Minibinder variants against a Caulobacter DUF86 domain-containing protein

The target is a DUF86 domain-containing protein from Caulobacter.

Target sequence: MLKSERDAELRLDDILQAIERIRSYVSGADFARFEGEAMLFDAVSMNVLVIGESIGRLPDRLKDRLGALPWRGMVAVRNLVAHGYPELDAKIVWDIATTRLDALEAVIAPMLAEVRNP

Starting binder: GIAEFNKSMYKLMALAFARYALAMAKKNGEENSPRVKRVKELSKQVNDIIKKAEDAGRALTPAERDEINDKLDEQKGLL

Folding the sequences together gives this model.
Amino acid sequence: MLKSERDAELRLDDILQAIERIRSYVSGADFARFEGEAMLFDAVSMNVLVIGESIGRLPDRLKDRLGALPWRGMVAVRNLVAHGYPELDAKIVWDIATTRLDALEAVIAPMLAEVRNP
Amino acid sequence: GIAEFNKSMYKLMALAFARYALAMAKKNGEENSPRVKRVKELSKQVNDIIKKAEDAGRALTPAERDEINDKLDEQKGLL
Repeated sequence: MLKSERDAELRLDDILQAIERIRSYVSGADFARFEGEAMLFDAVSMNVLVIGESIGRLPDRLKDRLGALPWRGMVAVRNLVAHGYPELDAKIVWDIATTRLDALEAVIAPMLAEVRNP
Repeated sequence: GIAEFNKSMYKLMALAFARYALAMAKKNGEENSPRVKRVKELSKQVNDIIKKAEDAGRALTPAERDEINDKLDEQKGLL
């Protein structure tokens, strides 16, 4: 396995794990609880940033299949949040966390399977 | 599906840069500076491109993705 393919495997796995963490965290929550509980908001937000950064580190051929996500900017956003700068927008994070992750997983999971079993 | 995930991530980034720029400007008494106004303008422009694609029920075109990436890069450079 090429180093770039091993790196891709690690990034794809990180994305899937972050998806599952978000699902666990938001299970049984509504937006009011999410917006009002700093620990929950922070945990979900950080995993959304992990997803974006991990996608950005994928080889271009895999990023192209996702629709060319843009992704050096996501490292910058993660650094801002990690240093305690303004919070991410709660409505956008909530939308991603509760309505967009199934579609992402449907693309990422087959990619991971392909990398593991070329 | 994945097109909607991508659009939401772009919105998240553009707004995060704008919020950071405003927060730093408030600390420095510069919240009405041309730099802060430009970062906020860029966030609006990104959202307008995305809304156009959303209203049409379509994914972003390669040209739209390039344009959004250029605007996000400009935002980052203004920080």

All structures and binding effects here are a prediction model's presumably sensible guesses, not measurements.

Trial 1. The starting design, as the current lead, takes L to Y at position 12. The variant is predicted to bind far more weakly. In the binder's first helix, L12 rests against target L88 and I92. Tyrosine keeps both and also reaches target L49, V77 and V93. More contact need not mean a better fit: a rigid ring with a polar tip may sit poorly among these aliphatic side chains.

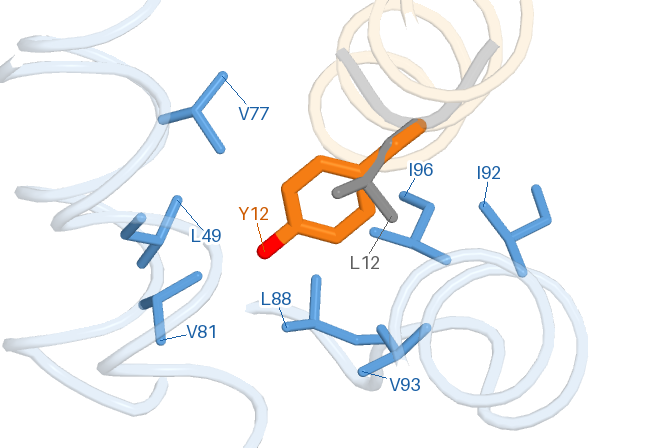
L to Y at binder position 12, with the old side chain gray, the new one orange, and target residues including L49, V77, L88 and I92 blue. Here and below, any dashes link polar atoms that lie close in one sampled model; the description keeps to bonds found in a majority of the models.

Trial 2. M to L at position 13 is predicted to be tolerated, with binding about unchanged. Binder M13 spreads across target P70, W71, G73, M74 and V77, while the shorter, branched leucine retains only M74 and V77. Those hydrophobic contacts may supply most of what this position contributes. The current lead keeps methionine.

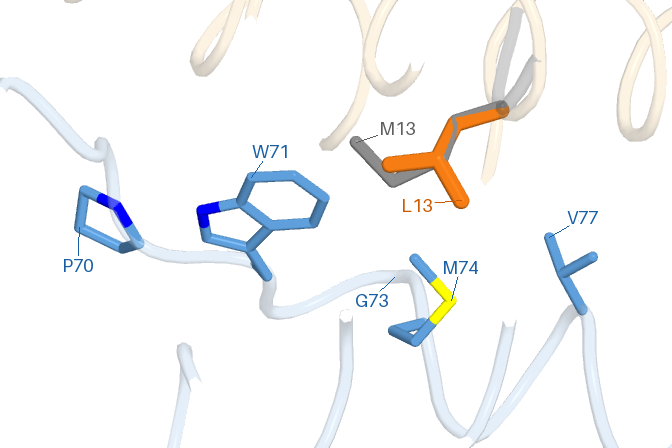
M to L at binder position 13, beside target P70, W71, G73, M74 and V77.

Trial 3. With L to W at position 12, the design underperforms in silico by a wide margin. Tryptophan adds target V48, L49, M74, V77 and V93 to leucine's partners, L88 and I92. Elsewhere, binder Y10 gains target L69 and binder I2 loses target V107. These shifts suggest that accommodating the bulky indole disturbs how the first helix sits.

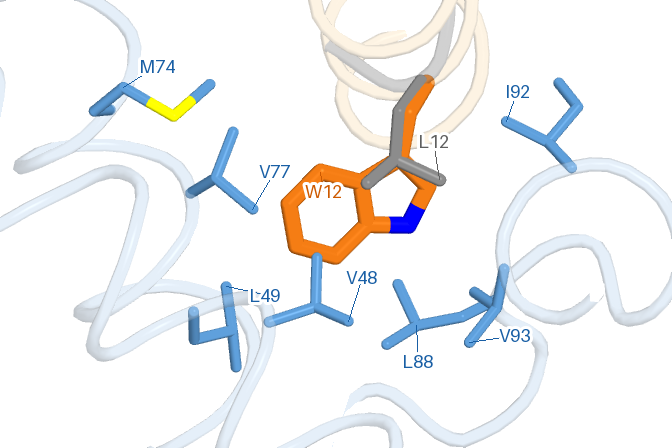
W replacing L at binder position 12, among target V48, L49, M74, V77, L88, I92 and V93.

Trial 4. S to F at position 8 is predicted to be severely damaging. Binder S8 hydrogen-bonds to target D95 and lies against target I96. Phenylalanine cannot make that side-chain bond and probably needs more room than this close approach allows. The variant has no reliable placement on the target, so its own contacts are unknown.

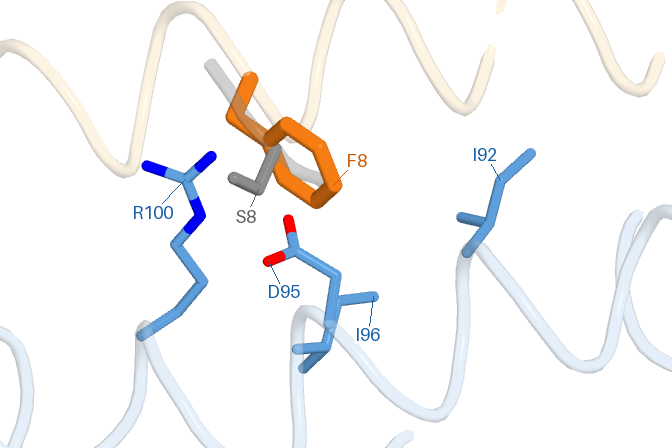
S to F at binder position 8, near target I92, D95, I96 and R100.

Trial 5. Changing L to S at position 12 gives a design predicted to bind much worse. No dependable bound arrangement emerges. A small, polar serine would presumably leave target L88 and I92 poorly covered. Together with the aromatic substitutions, this points to a site that needs a nonpolar side chain of moderate size, and L12 stays.

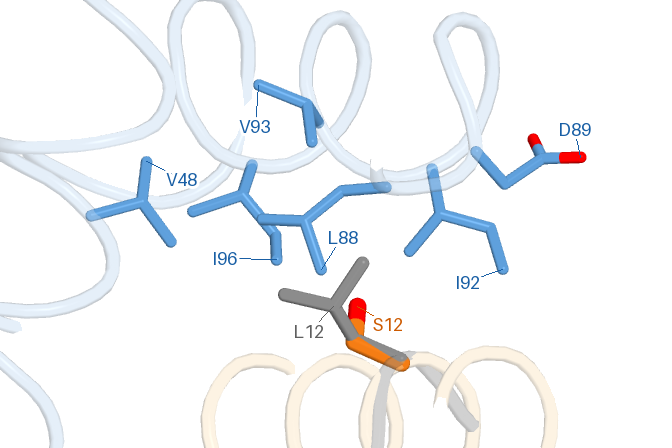
L to S at binder position 12, overlaid on the current lead's pose, with target V48, L88, I92 and I96.

Trial 6. The variant with L to D at position 79 is predicted to bind more weakly. The binder's terminal leucine only grazes target L80, and aspartate makes no lasting contact. Binder Y10 picks up target L69, while binder K76 comes close to target R72. Repulsion between those positive charges, or loss of the small hydrophobic contact, could account for the decline. The change is dropped.

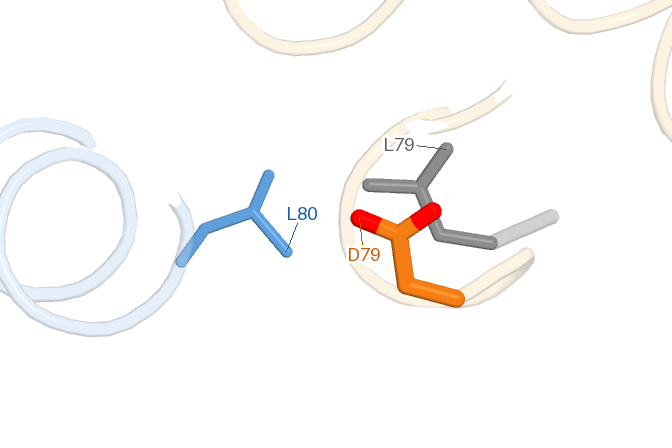
L to D at binder position 79, shown with target L80.

Trial 7. Three changes come together: F to G at position 5, K to A at position 11 and R to Q at position 65. The set is predicted to be highly damaging, and the complex cannot be modelled with confidence. In the current lead, F5 nestles among target I51, I55, I96, R100 and L104, whereas binder K11 and R65 only brush target I92 and G67, respectively. Losing the ring is the likeliest cause, especially as glycine also destabilizes helices, but the trial does not isolate it.

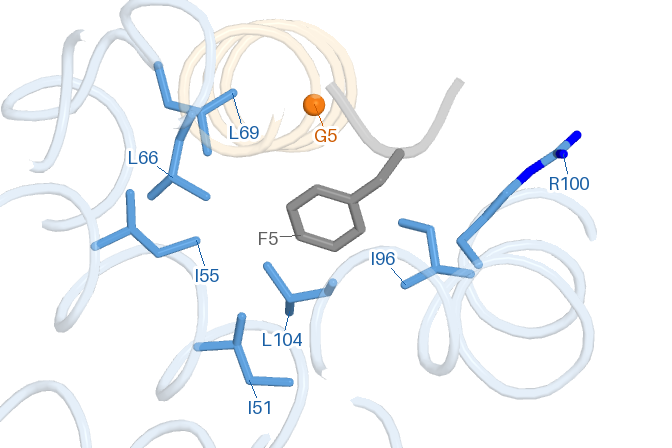
F to G at binder position 5, superimposed on the current lead's pose, with target I51, I55, I96, R100 and L104.

Trial 8. L to K at position 12, M to F at position 13 and A to Y at position 16 yield a design predicted to bind far worse. Its position on the target is uncertain. Before the changes, binder L12 covers target L88 and I92, and binder M13 and A16 converge on target V77. A charge and two large rings plausibly combine a burial penalty with crowding, though their shares cannot be separated. None is kept.

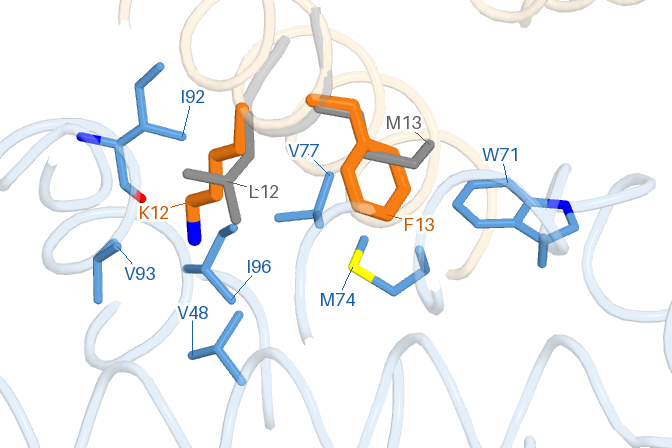
M to F at binder position 13 and L to K at position 12, overlaid on the current lead's pose, near target W71, M74, V77 and I92.

Trial 9. R to L at position 19 underperforms the current lead in silico. Binder R19 lies along target P86 and D89, hydrogen-bonds to the backbone of target E87 and forms a salt bridge with D89. Leucine only skims E87, although binder Y10 gains contact with target L69. The target loop around E87 seems to suit a long hydrogen-bond donor, and arginine is retained.

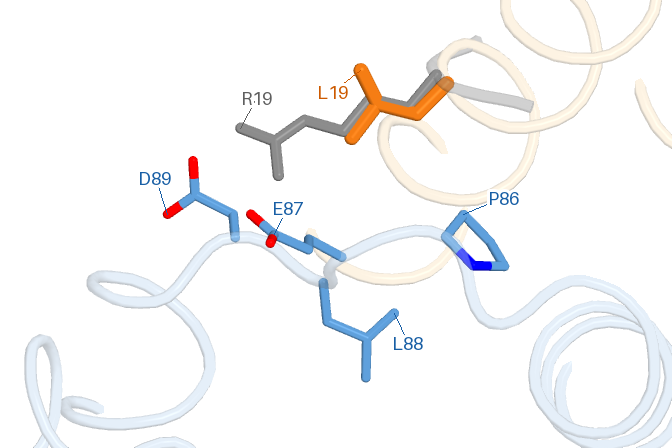
L replacing R at binder position 19, beside target P86, E87, L88 and D89.

Trial 10. L to S at position 15 is predicted to be advantageous. Binder L15 presses a nonpolar side chain against charged target D89, while serine makes only light contact with D89 and target I92. Binder L12 gains target I96 and binder L79 settles against target L80, so removing bulk may let the binder seat more closely. Binder R19 loses its salt bridge with target D89, suggesting that this pairing is dispensable. The variant becomes the current lead.

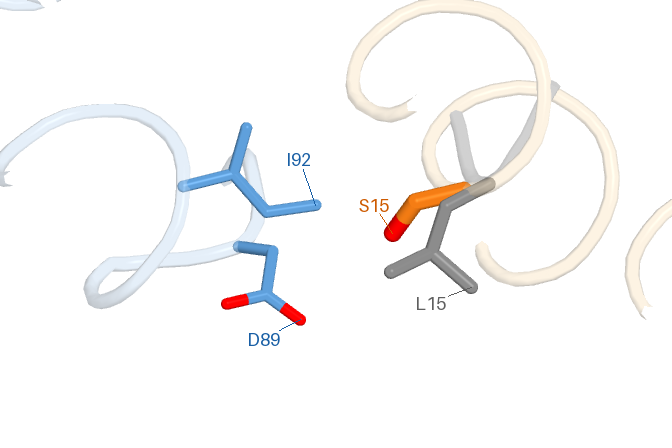
L to S at binder position 15, next to target D89 and I92.

Trial 11. With D to Q at position 66, the binder is predicted to bind more tightly. D66, in its third helix, has no persistent target contact, and glutamine just reaches target P70 and R72. Binder Y10 also gains packing against target W71. A longer, neutral side chain may sit more easily beside this loop, but such light contacts do not fully explain the gain. Q66 joins S15 in the current lead.

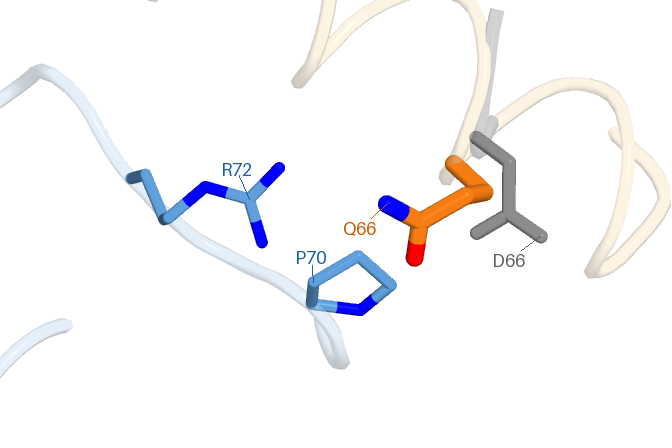
D to Q at binder position 66, with target P70 and R72.

Trial 12. F to A at position 5 produces a variant predicted to bind much more weakly. The model finds no trustworthy way to place it. Alanine favors helices, but its methyl group cannot fill the space that F5 occupies among target I51, I55, I96, R100 and L104. This single change supports reading the ring as a hydrophobic anchor, and F5 remains.

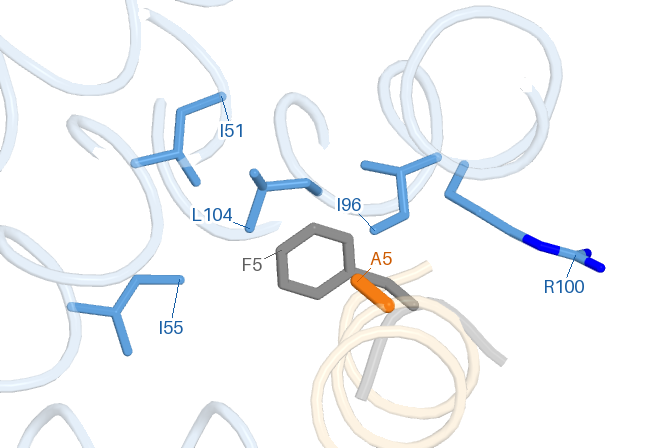
F to A at binder position 5, set onto the current lead's pose, among target I51, I55, I96, R100 and L104.

Trial 13. This trial combines R to Y at position 19, N to D at position 69 and D to Q at position 73. The result is predicted to bind worse. Tyrosine lies against target E87, L88 and D89, exchanging arginine's hydrogen bond to the E87 backbone for one to D89. Binder D69 gains a salt bridge to target R72 but gives up asparagine's bonds to the backbones of target P70 and R72. Binder Q73 still touches R72, without the former salt bridge. The lost backbone bonds may matter, but no single change can be blamed, and all are set aside.

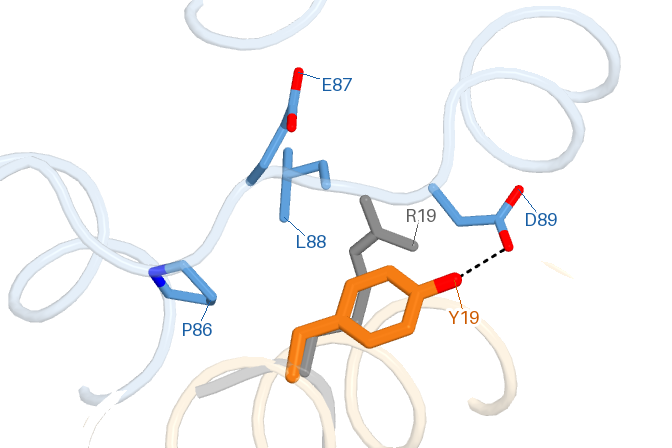
R to Y at binder position 19, alongside target P86, E87, L88 and D89.

Trial 14. F to M at position 5, R to W at position 19 and M to V at position 24 are together predicted to be very damaging. No credible complex is available to inspect. Methionine may fill the F5 site less fully, and tryptophan is unlikely to reproduce arginine's bond to the target E87 backbone. Binder M24 has no stable target contact in the current lead. The individual effects are unresolved, and the current lead stands.

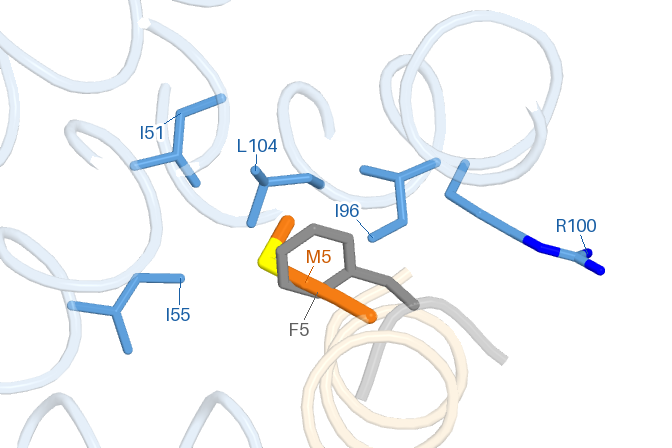
F to M at binder position 5, overlaid on the current lead's pose, with target I51, I55, I96, R100 and L104.

Trial 15. The changes are I to L at position 2, N to F at position 6 and A to L at position 18. This variant outperforms the current lead in silico. Binder N6 hydrogen-bonds to the backbones of target L66 and G67 and touches target W71; phenylalanine instead packs against target I55, L66, A68 and W71. Binder L2 keeps isoleucine's partners, target L66, L104 and V107. Position 18 stays off the interface, and binder F17 loses target G73. Broader hydrophobic burial by F6 is a plausible explanation, though it is not tested alone. All three changes enter the current lead.

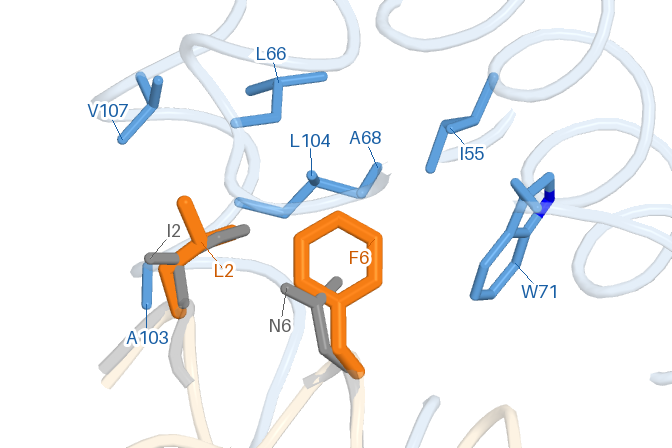
N to F at binder position 6 and I to L at position 2, with target I55, L66, A68, W71, L104 and V107.

Trial 16. E to D at position 4 leaves predicted binding about the same. Binder E4 leans on target R100, and the shorter aspartate preserves that contact while adding a salt bridge. The cost of taking water away from both charges may offset their attraction. The current lead keeps E4.

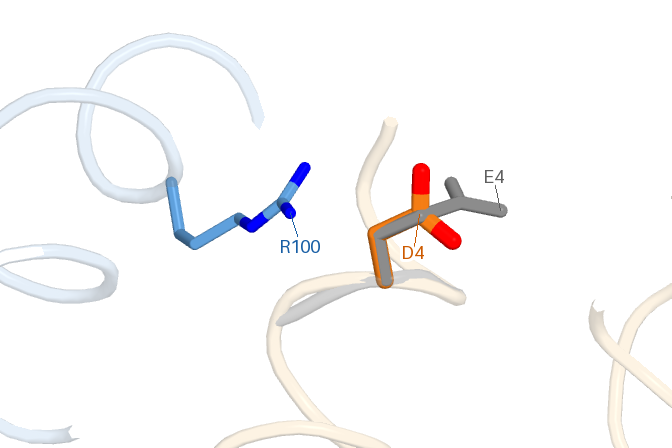
E to D at binder position 4, beside target R100.

The best design overall comes from trial 15 and is predicted to bind far better than the start. It carries I to L at position 2, N to F at position 6, L to S at position 15, A to L at position 18 and D to Q at position 66.

Final binder: GLAEFFKSMYKLMASAFLRYALAMAKKNGEENSPRVKRVKELSKQVNDIIKKAEDAGRALTPAERQEINDKLDEQKGLL

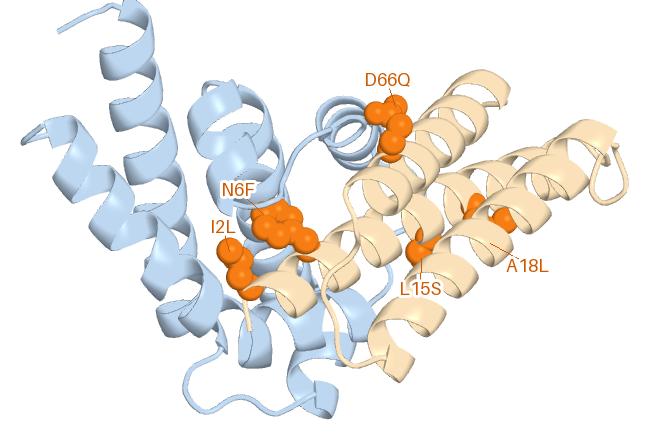
The whole final complex, with the target pale blue, the binder pale orange and side chains that differ from the start as orange spheres.

The predictions favor a binder whose first helix presents a closely fitted hydrophobic face. The clearest preferences are phenylalanine at position 5, against target I51, I55, I96 and L104, and a medium aliphatic residue at position 12, against target L88, I92 and I96. Binder L2, F6, M9, M13, A16, F17 and Y20 extend that face, although their roles rest mainly on modelled contacts or combined changes. Position 13 accepts either methionine or leucine.

Around this face, the predictions favor small polar residues at binder positions 8 and 15, near target D95 and D89, and arginine at position 19 to reach the target E87 backbone. In the binder's third helix, glutamine is preferred to aspartate at position 66, while N69 bonds to the target's loop backbone and D70 and D73 pair with target R72. The changes to avoid on the binder are shrinking F5, putting a large ring at position 8 or 12, making position 12 small and polar, replacing R19 with leucine, and turning L79 acidic. On this surface, matching size and polarity appears to count for more than adding contacts or salt bridges.